# Mutating a minibinder against Mini-ribonuclease 3

The target is Mini-ribonuclease 3 from Paenibacillaceae.

Target sequence: MNGREEGSALLFHLPAKPPQLMNPVVLAYIGDAVYELLVRQYLISLPNQKSNHLHREATRYVSAKGQRAVLERWQPHLTEEEADVVRRGRNAKSGNPPKNADPADYRLATALESLVGYLYYEGRTGRLHELLRIGLGEEGSS

Starting binder: HRPLTLEEEARSIIEDFRSGGASQILRWARRVQEEGLEPAREAKREIRAHYREIRARHGRYFTPEERASLDEVEREALAILDGARSR

Co-folded model of the target and the binder:
Amino acid sequence: MNGREEGSALLFHLPAKPPQLMNPVVLAYIGDAVYELLVRQYLISLPNQKSNHLHREATRYVSAKGQRAVLERWQPHLTEEEADVVRRGRNAKSGNPPKNADPADYRLATALESLVGYLYYEGRTGRLHELLRIGLGEEGSS
Amino acid sequence: HRPLTLEEEARSIIEDFRSGGASQILRWARRVQEEGLEPAREAKREIRAHYREIRARHGRYFTPEERASLDEVEREALAILDGARSR
């Protein structure tokens, strides 16, 4: 059976320290990859799988503006713990911030990615899926 | 993409501490105590290692007030975990 129960999280290497002690930029580093994986899984679960459609839809969600929109939909559903992670990620510094980006959009994208990375390392895949359904606008459909 | 200097990292650590990092560590310590997420001995070891690393790498760039604030949160987290150990 493909997608065996034990390996579904794709977590082969544990982080060197608990996620609560990790730098938000490092959480965002892994969260960027995890978020994109989960968005692509969602899109491939839908009927239209033409490649330019998949690319266009994925870009909508993984762009800084798209991630800001997703995080805004998450906000009223976040626990205090999760809101704290988002706040830490929003205020985190990176060594080379983009000069042309809207700084608010960039910080909010980093905040989303930090939360995704945090939940991923915490093994809260069910919670990640719940937030993705909220953020992507897919609730209770067929 | 360019890595931060150690001094810039120290500034980032203090900003994170002030913007929720301290609160998250204390919340985690309470969860270990209340929910048994992991053994309290192990959580204490991880906290001590975390702050030992910060002091070794960045300690020269903290003001005395900043150092005292970090030390106080470490002590508070350890005290929370000691409470879980004695109950």
């Amino acid at each position: 059976m493909n997608g065996r129960e034990e390996g579904s999280a794709l977590l082969f290497h544990l982080p060197a320290k608990p996620p609560q002690l990790m730098n938000p930029v490092v959480l965002a580093y892994i969260g960027d990859a995890v978020y994109e994986l989960l968005v692509r899984q969602y899109l491939i679960s839908l009927p239209n799988q033409k490649s330019n459609h998949l690319h266009r839809e994925a870009t909508r969600y993984v762009s800084a503006k798209g991630q800001r929109a997703v995080l805004e939909r998450w906000q009223p559903h976040l626990t205090e713990e999760e809101a704290d992670v988002v706040r830490r990620g929003r205020n985190a510094k990176s060594g080379n911030p983009p000069k042309n980006a809207d700084p608010a959009d960039y910080r909010l994208a980093t905040a989303l990615e930090s939360l995704v990375g945090y939940l991923y390392y915490e093994g809260r895949t069910g919670r990640l899926h719940e937030l993705l359904r909220i953020g992507l606008g897919e609730e209770g459909s067929s | 993409h360019r890595p931060l200097t150690l001094e810039e990292e120290a500034r980032s650590i203090i900003e994170d501490f002030r913007s929720g990092g301290a609160s998250q560590i204390l919340r985690w310590a309470r969860r270990v105590q209340e929910e048994g997420l992991e053994p309290a001995r192990e959580a204490k070891r991880e906290i001590r290692a975390h702050y030992r690393e910060i002091r070794a790498r960045h300690g020269r760039y903290f003001t005395p007030e900043e150092r005292a604030s970090l030390d106080e949160v470490e002590r508070e987290a350890l005290a929370i975990l000691d409470g879980a150990r004695s109950r």

Every structure and binding outcome here is a computational prediction, not a measurement.

## Round 1: Glu15Phe/Ile47Met/Glu53Ser

Binder Glu15 in helix 1 grazes target Lys93. In helix 3, Ile47 grazes target Leu21 and Glu53 forms a salt bridge with target Lys17. By the model's reckoning, the variant binds far more weakly than the starting design, which remains the current lead.

No reliable bound structure emerges. Losing the salt bridge may contribute, but the mutations cannot be judged separately.

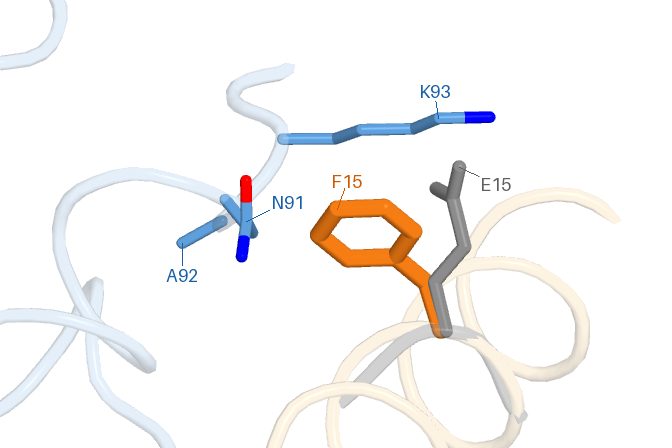
Glu15Phe overlaid on the earlier pose near target Asn91, Ala92 and Lys93, with the old side chain gray, the new one orange and target residues blue. These views use one predicted model apiece and draw its polar contacts as dashes; the text counts only contacts that most of the models share.

## Round 2: Ser12Glu

Binder Ser12, in helix 1, only brushes target Lys93. Ser12Glu leaves predicted binding about as it is and is not kept.

Glutamate packs against Lys93 and hydrogen-bonds to its backbone. The cost of ordering a flexible side chain may offset these contacts.

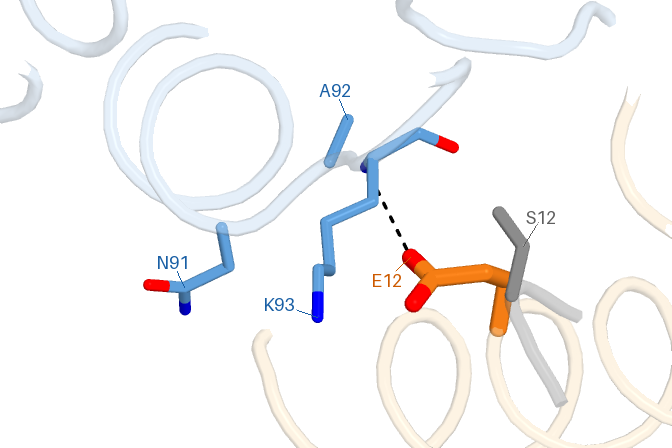
Ser12Glu beside target Asn91, Ala92 and Lys93.

## Round 3: Ser12Glu/Gln24Leu

Ser12Glu returns with a mutation in helix 2, where binder Gln24 lies against target Gln20 and Arg88 and hydrogen-bonds to the latter. The predicted result is a large improvement, and the variant becomes the current lead.

Glu12 again engages target Lys93. Leu24 gives up the hydrogen bond but adds packing against target Val85 and Tyr118. Since Ser12Glu alone changed little, leucine probably drives the gain by covering this nonpolar patch.

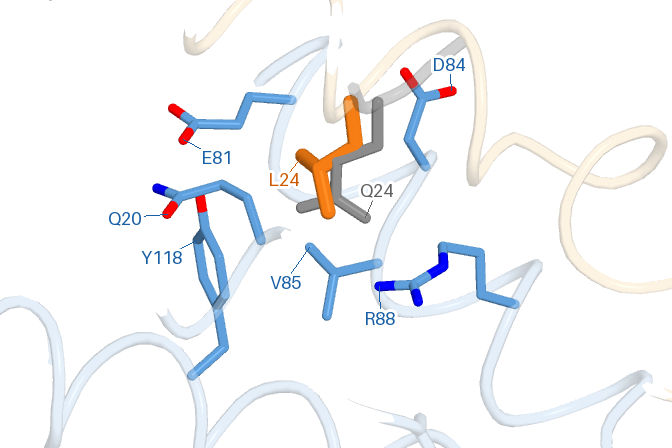
Gln24Leu among target Gln20, Val85, Arg88 and Tyr118.

## Round 4: Glu46Arg

Binder Glu46, in helix 3, rests on target Pro18. Glu46Arg makes the design bind worse in the prediction and is dropped.

Arginine still rests on Pro18, but its positive charge may be unwelcome near target Lys17. Elsewhere, binder Leu24 trades target Tyr118 for Asp84, which also gains a hydrogen bond from binder Ser23.

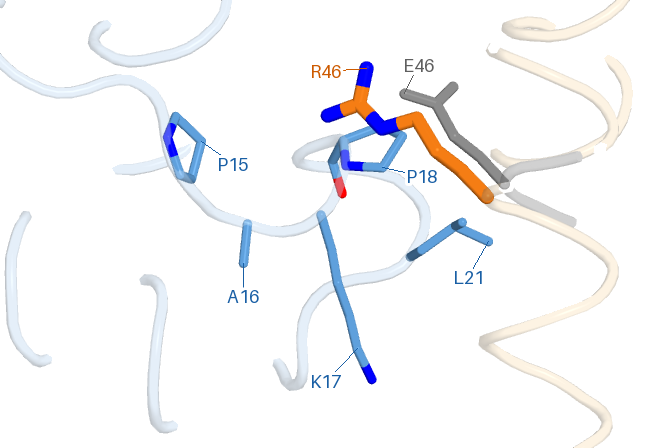
Glu46Arg near target Lys17, Pro18 and Leu21.

## Round 5: Ile25Phe/Glu53Leu

Binder Ile25, in helix 2, packs against target Leu21, while Glu53 pairs with target Lys17. Here the mutations sharply lower predicted binding, and the current lead stands.

Phe25 still meets Leu21, but Leu53 has no lasting contact, and binder Ser19 loses a hydrogen bond to target Asn91. As in round 1, the missing salt bridge is a suspect, though phenylalanine's bulk could also matter.

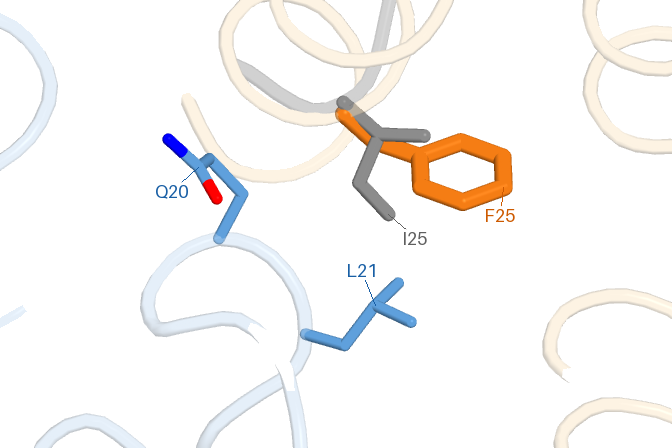
Ile25Phe beside target Gln20 and Leu21.

## Round 6: Glu15Gln

In the current lead, binder Glu15 makes only glancing contact with target Asn91. From what the model says, Glu15Gln likely enhances binding, and it is carried forward.

Gln15 settles against Asn91, and binder Trp28 gains contact with target Leu21. Shedding the negative charge may let a side chain of similar size approach this loop-side surface more cheaply.

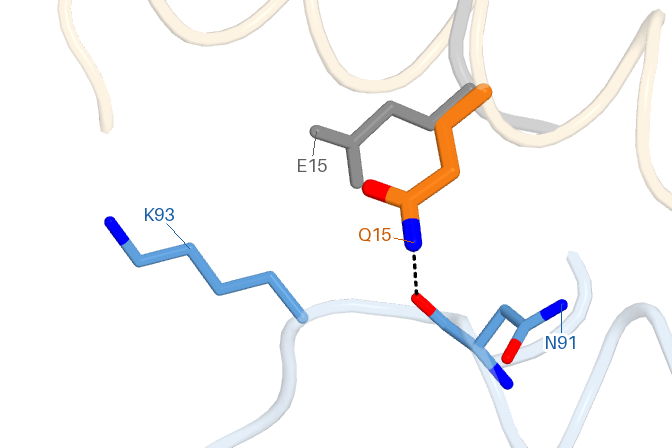
Glu15Gln beside target Asn91 and Lys93.

## Round 7: Ser23Arg/His58Asn

Binder Ser23, in helix 2, skims target Asp84, and His58, in helix 3, has no lasting target contact. The model rates the variant about as good a binder as the current lead, which stays.

Arg23 forms a salt bridge with Asp84 but also approaches target Arg87, so attraction and repulsion may cancel. Asn58 stays off the interface, and binder Trp28 loses target Leu21.

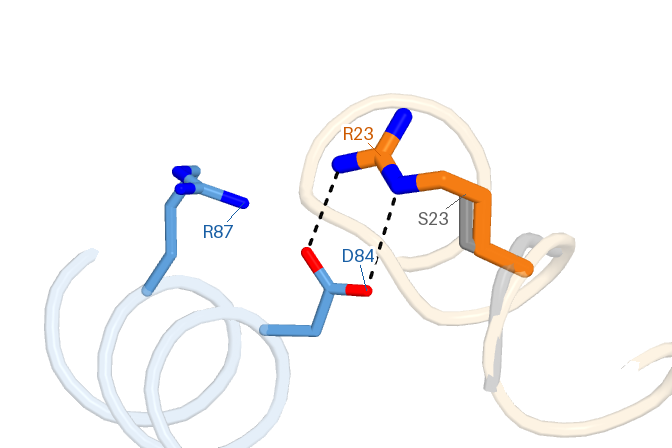
Ser23Arg near target Asp84 and Arg87.

## Round 8: Ser23Arg/Asp82Ser

The mutation at binder Ser23, next to target Asp84, is now paired with one at Asp82, a helix 4 residue outside the interface. The pair leaves computed binding essentially unchanged and is set aside.

Arg23 packs and pairs with Asp84, again close to target Arg87, while Ser82 makes no steady contact. The same balance of charges probably applies.

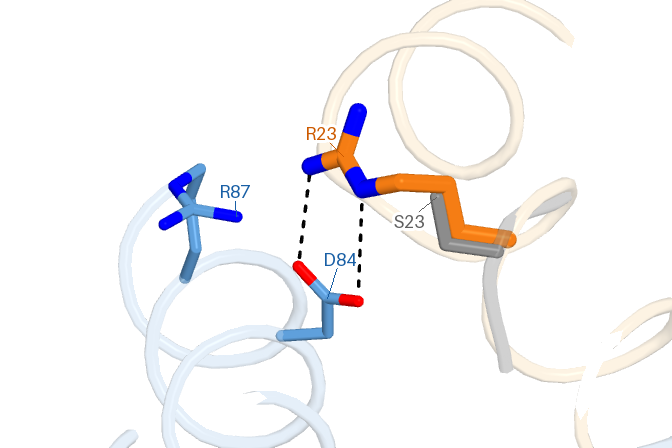
Ser23Arg with target Asp84 and Arg87.

## Round 9: Glu12Gln/Asp16Gln/His50Tyr

In helix 1, binder Glu12 holds the backbone of target Lys93, and Asp16 packs against target Pro24 and Arg88, forming a salt bridge with the arginine. His50, in helix 3, touches target Leu21. The model points to a severe impairment, so the current lead is retained.

The variant has no dependable docked structure. Removing two acids that face basic target residues is a plausible cause, but Tyr50 may share the blame.

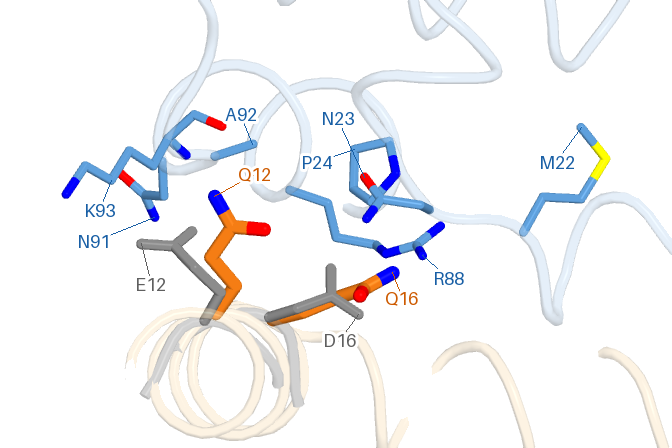
Asp16Gln and Glu12Gln overlaid on the earlier pose near target Pro24, Arg88 and Lys93.

## Round 10: Glu46Gln

Binder Glu46 sits against target Pro18. With Glu46Gln, the design is expected to bind much as before, and the mutation is not adopted.

Glutamine preserves the packing, and binder Ser23 gains a hydrogen bond to target Asp84. The negative charge thus seems dispensable, suggesting that arginine's drawback in round 4 was its positive charge or size.

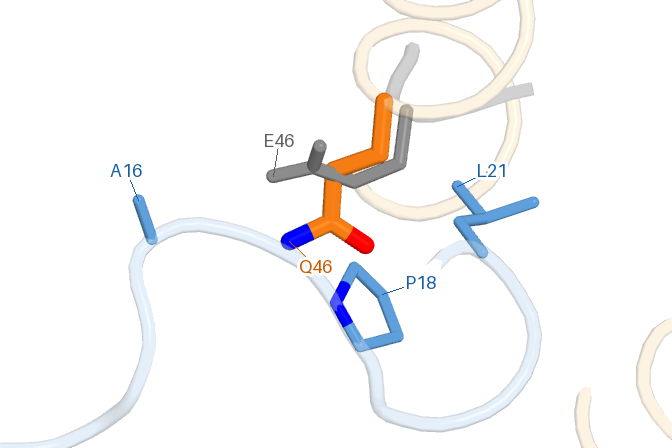
Glu46Gln near target Ala16, Pro18 and Leu21.

## Round 11: Asp16Lys/Glu46Arg

Both mutations reverse a charge: binder Asp16 pairs with target Arg88, and Glu46 lies on target Pro18. Predicted binding drops steeply, and both are discarded.

The model cannot place this variant with confidence. Glu46Arg was already unfavorable alone, and Lys16 probably compounds the damage by turning attraction to Arg88 into repulsion.

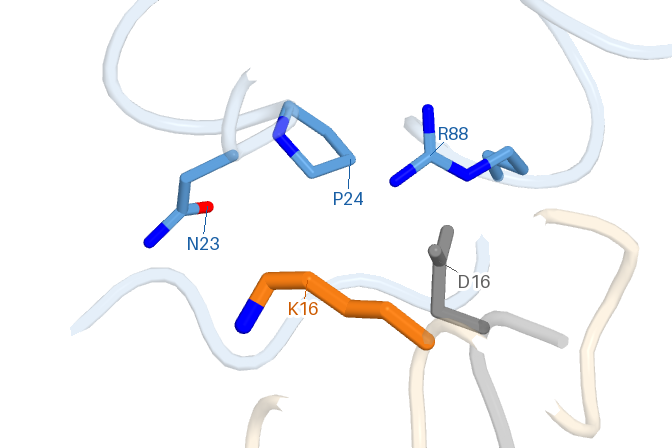
Asp16Lys near target Asn23, Pro24 and Arg88.

## Round 12: Glu34Arg

Binder Glu34, in helix 2, has no persistent target contact. According to the model, Glu34Arg likely has no effect on binding, and the current lead stays.

Arginine does not engage the target either, which probably explains why this charge reversal is tolerated.

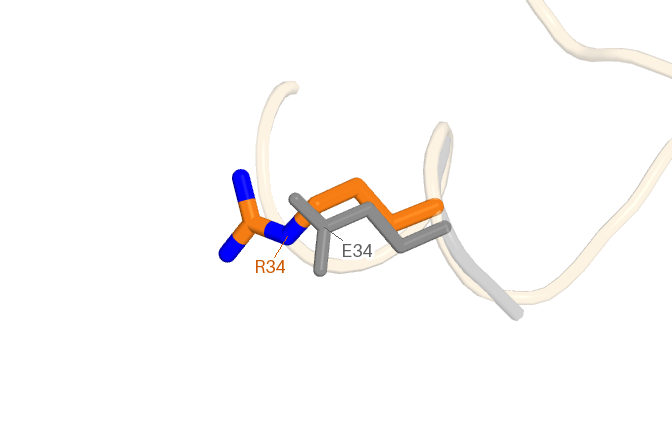
Glu34Arg, with no target residue close enough to draw.

## Round 13: Leu24Glu/Trp28Leu/His50Tyr

Binder Leu24 nestles among target Gln20, Val85, Arg88 and Tyr118. Trp28, also in helix 2, covers target Pro18, Gln20 and Leu21 and hydrogen-bonds to Gln20, while His50 touches Leu21. The variant is modelled as a far weaker binder and is dropped.

Glu24 hydrogen-bonds to Tyr118 but leaves Val85 and brings its charge near target Glu81 and Asp84. Leu28 loses Leu21 and the hydrogen bond, whereas Tyr50 keeps its contact. Repulsion and reduced nonpolar packing are both likely contributors.

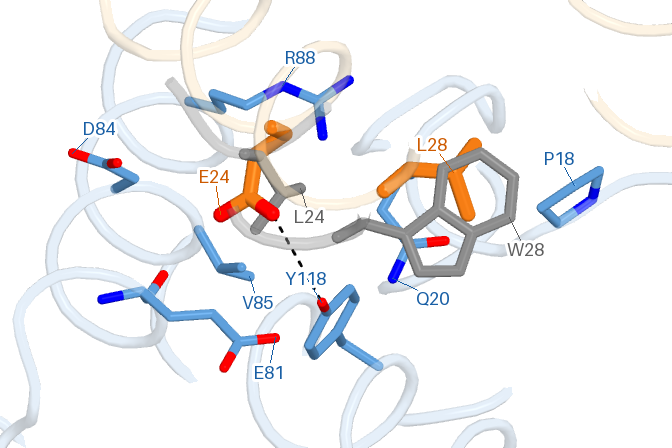
Leu24Glu and Trp28Leu near target Pro18, Gln20, Glu81, Asp84, Val85 and Tyr118.

## Round 14: Gln15Arg/Glu46Gln

Binder Gln15 leans on target Asn91, and Glu46 on target Pro18. These mutations leave predicted binding about level and are not kept.

Both contacts survive. Arginine appears to serve as well as glutamine at position 15, which fits the idea that removing the acid mattered in round 6.

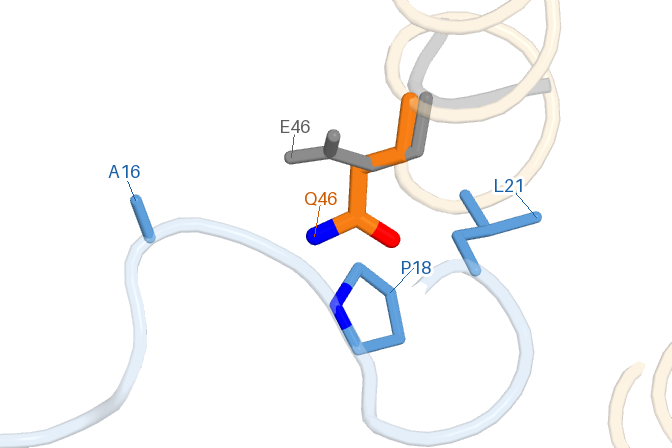
Glu46Gln beside target Ala16, Pro18 and Leu21.

## Round 15: Glu12Asp

Binder Glu12 packs against target Lys93 and hydrogen-bonds to its backbone. Glu12Asp is a probable impairment in the model, so glutamate stays.

Aspartate makes the same contacts, which therefore do not explain the decline. Binder Trp28 does lose target Leu21, but that also happened in round 7 without a predicted penalty.

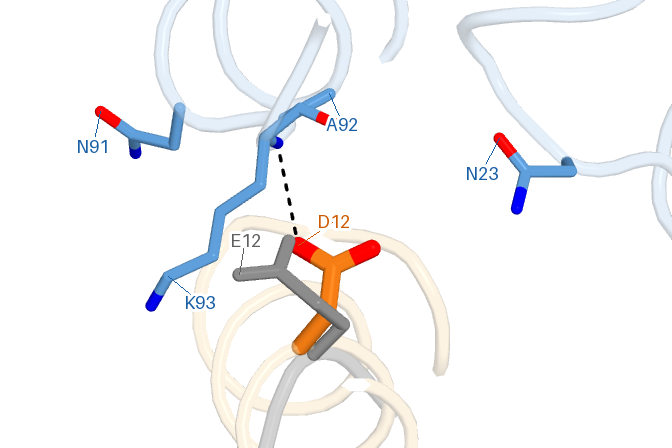
Glu12Asp near target Asn91, Ala92 and Lys93.

## Round 16: Ser23Arg/Glu46Gln/Ser69Glu

Binder Ser23 grazes target Asp84, Glu46 rests on target Pro18, and Ser69, in helix 4, has no steady target contact. Together the mutations make the design bind better in the prediction, and it becomes the current lead.

Arg23 again pairs with Asp84 near target Arg87, Gln46 keeps Pro18, and Glu69 stays off the interface. The first two mutations appeared earlier without benefit, and Ser69Glu is not tested alone, so the gain belongs to the combination and has no clear explanation in the contacts.

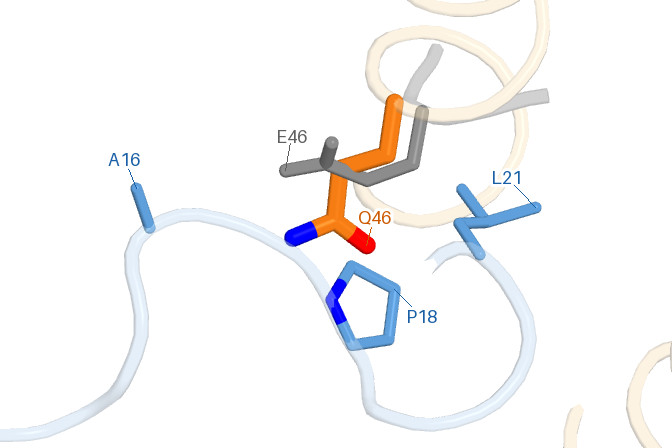
Glu46Gln with target Ala16, Pro18 and Leu21.

## Round 17: Ser19Asp/Ile25Gln

Binder Ser19, in helix 1, packs against target Arg87 and Arg88, with a backbone hydrogen bond to Arg87 and a hydrogen bond to target Asn91. Ile25 touches target Leu21. Here computed binding holds steady, and the current lead is kept.

Asp19 retains these contacts and also packs against Asn91, but forms no salt bridge. Gln25 still meets Leu21. The preserved contacts probably account for the tolerance.

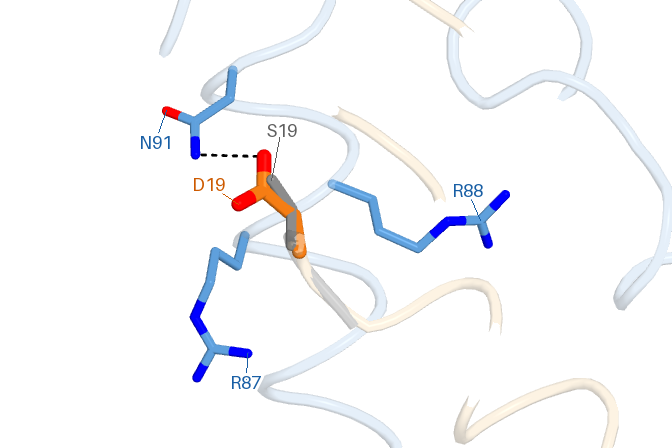
Ser19Asp beside target Arg87, Arg88 and Asn91.

## The final design

The best design comes from round 16 and carries Ser12Glu/Glu15Gln/Ser23Arg/Gln24Leu/Glu46Gln/Ser69Glu. It is predicted to bind far better than the starting design, with a confidently modelled interface.

Final binder: HRPLTLEEEAREIIQDFRSGGARLILRWARRVQEEGLEPAREAKRQIRAHYREIRARHGRYFTPEERAELDEVEREALAILDGARSR

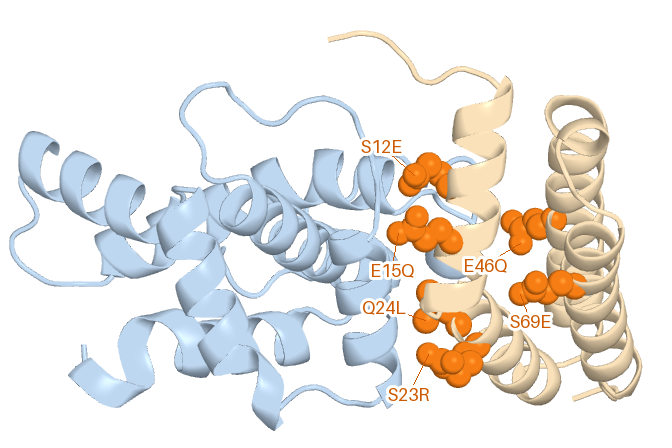
The final complex, with the target pale blue, the binder pale orange and side chains that differ from the start as orange spheres.

## What this target wants from a binder

The predictions favor a nonpolar center in helix 2. Leucine at binder position 24, against target Val85, has the strongest support. Trp28 spans target Pro18, Gln20 and Leu21, and Ile25 and His50 also touch Leu21.

Around this center, they favor complementary charges. Binder Asp16 and Glu53 pair with target Arg88 and Lys17, and every variant replacing either fares far worse in the model, though always alongside other mutations. Binder Arg23 and Arg27 pair with target Asp84, and Arg31 with target Glu81 and Glu122. Arg23 shows no separate benefit, and Arg27 and Arg31 are untested.

Along helix 1, the model prefers glutamate to aspartate at position 12, facing target Lys93. It prefers glutamine to glutamate at 15, where the final design hydrogen-bonds to the backbone of target Asn91, and accepts serine or aspartate at 19.

The predictions argue against arginine at binder position 46 and, less directly, against an acid at 24, a smaller side chain at 28, or giving up the acids at 16 and 53.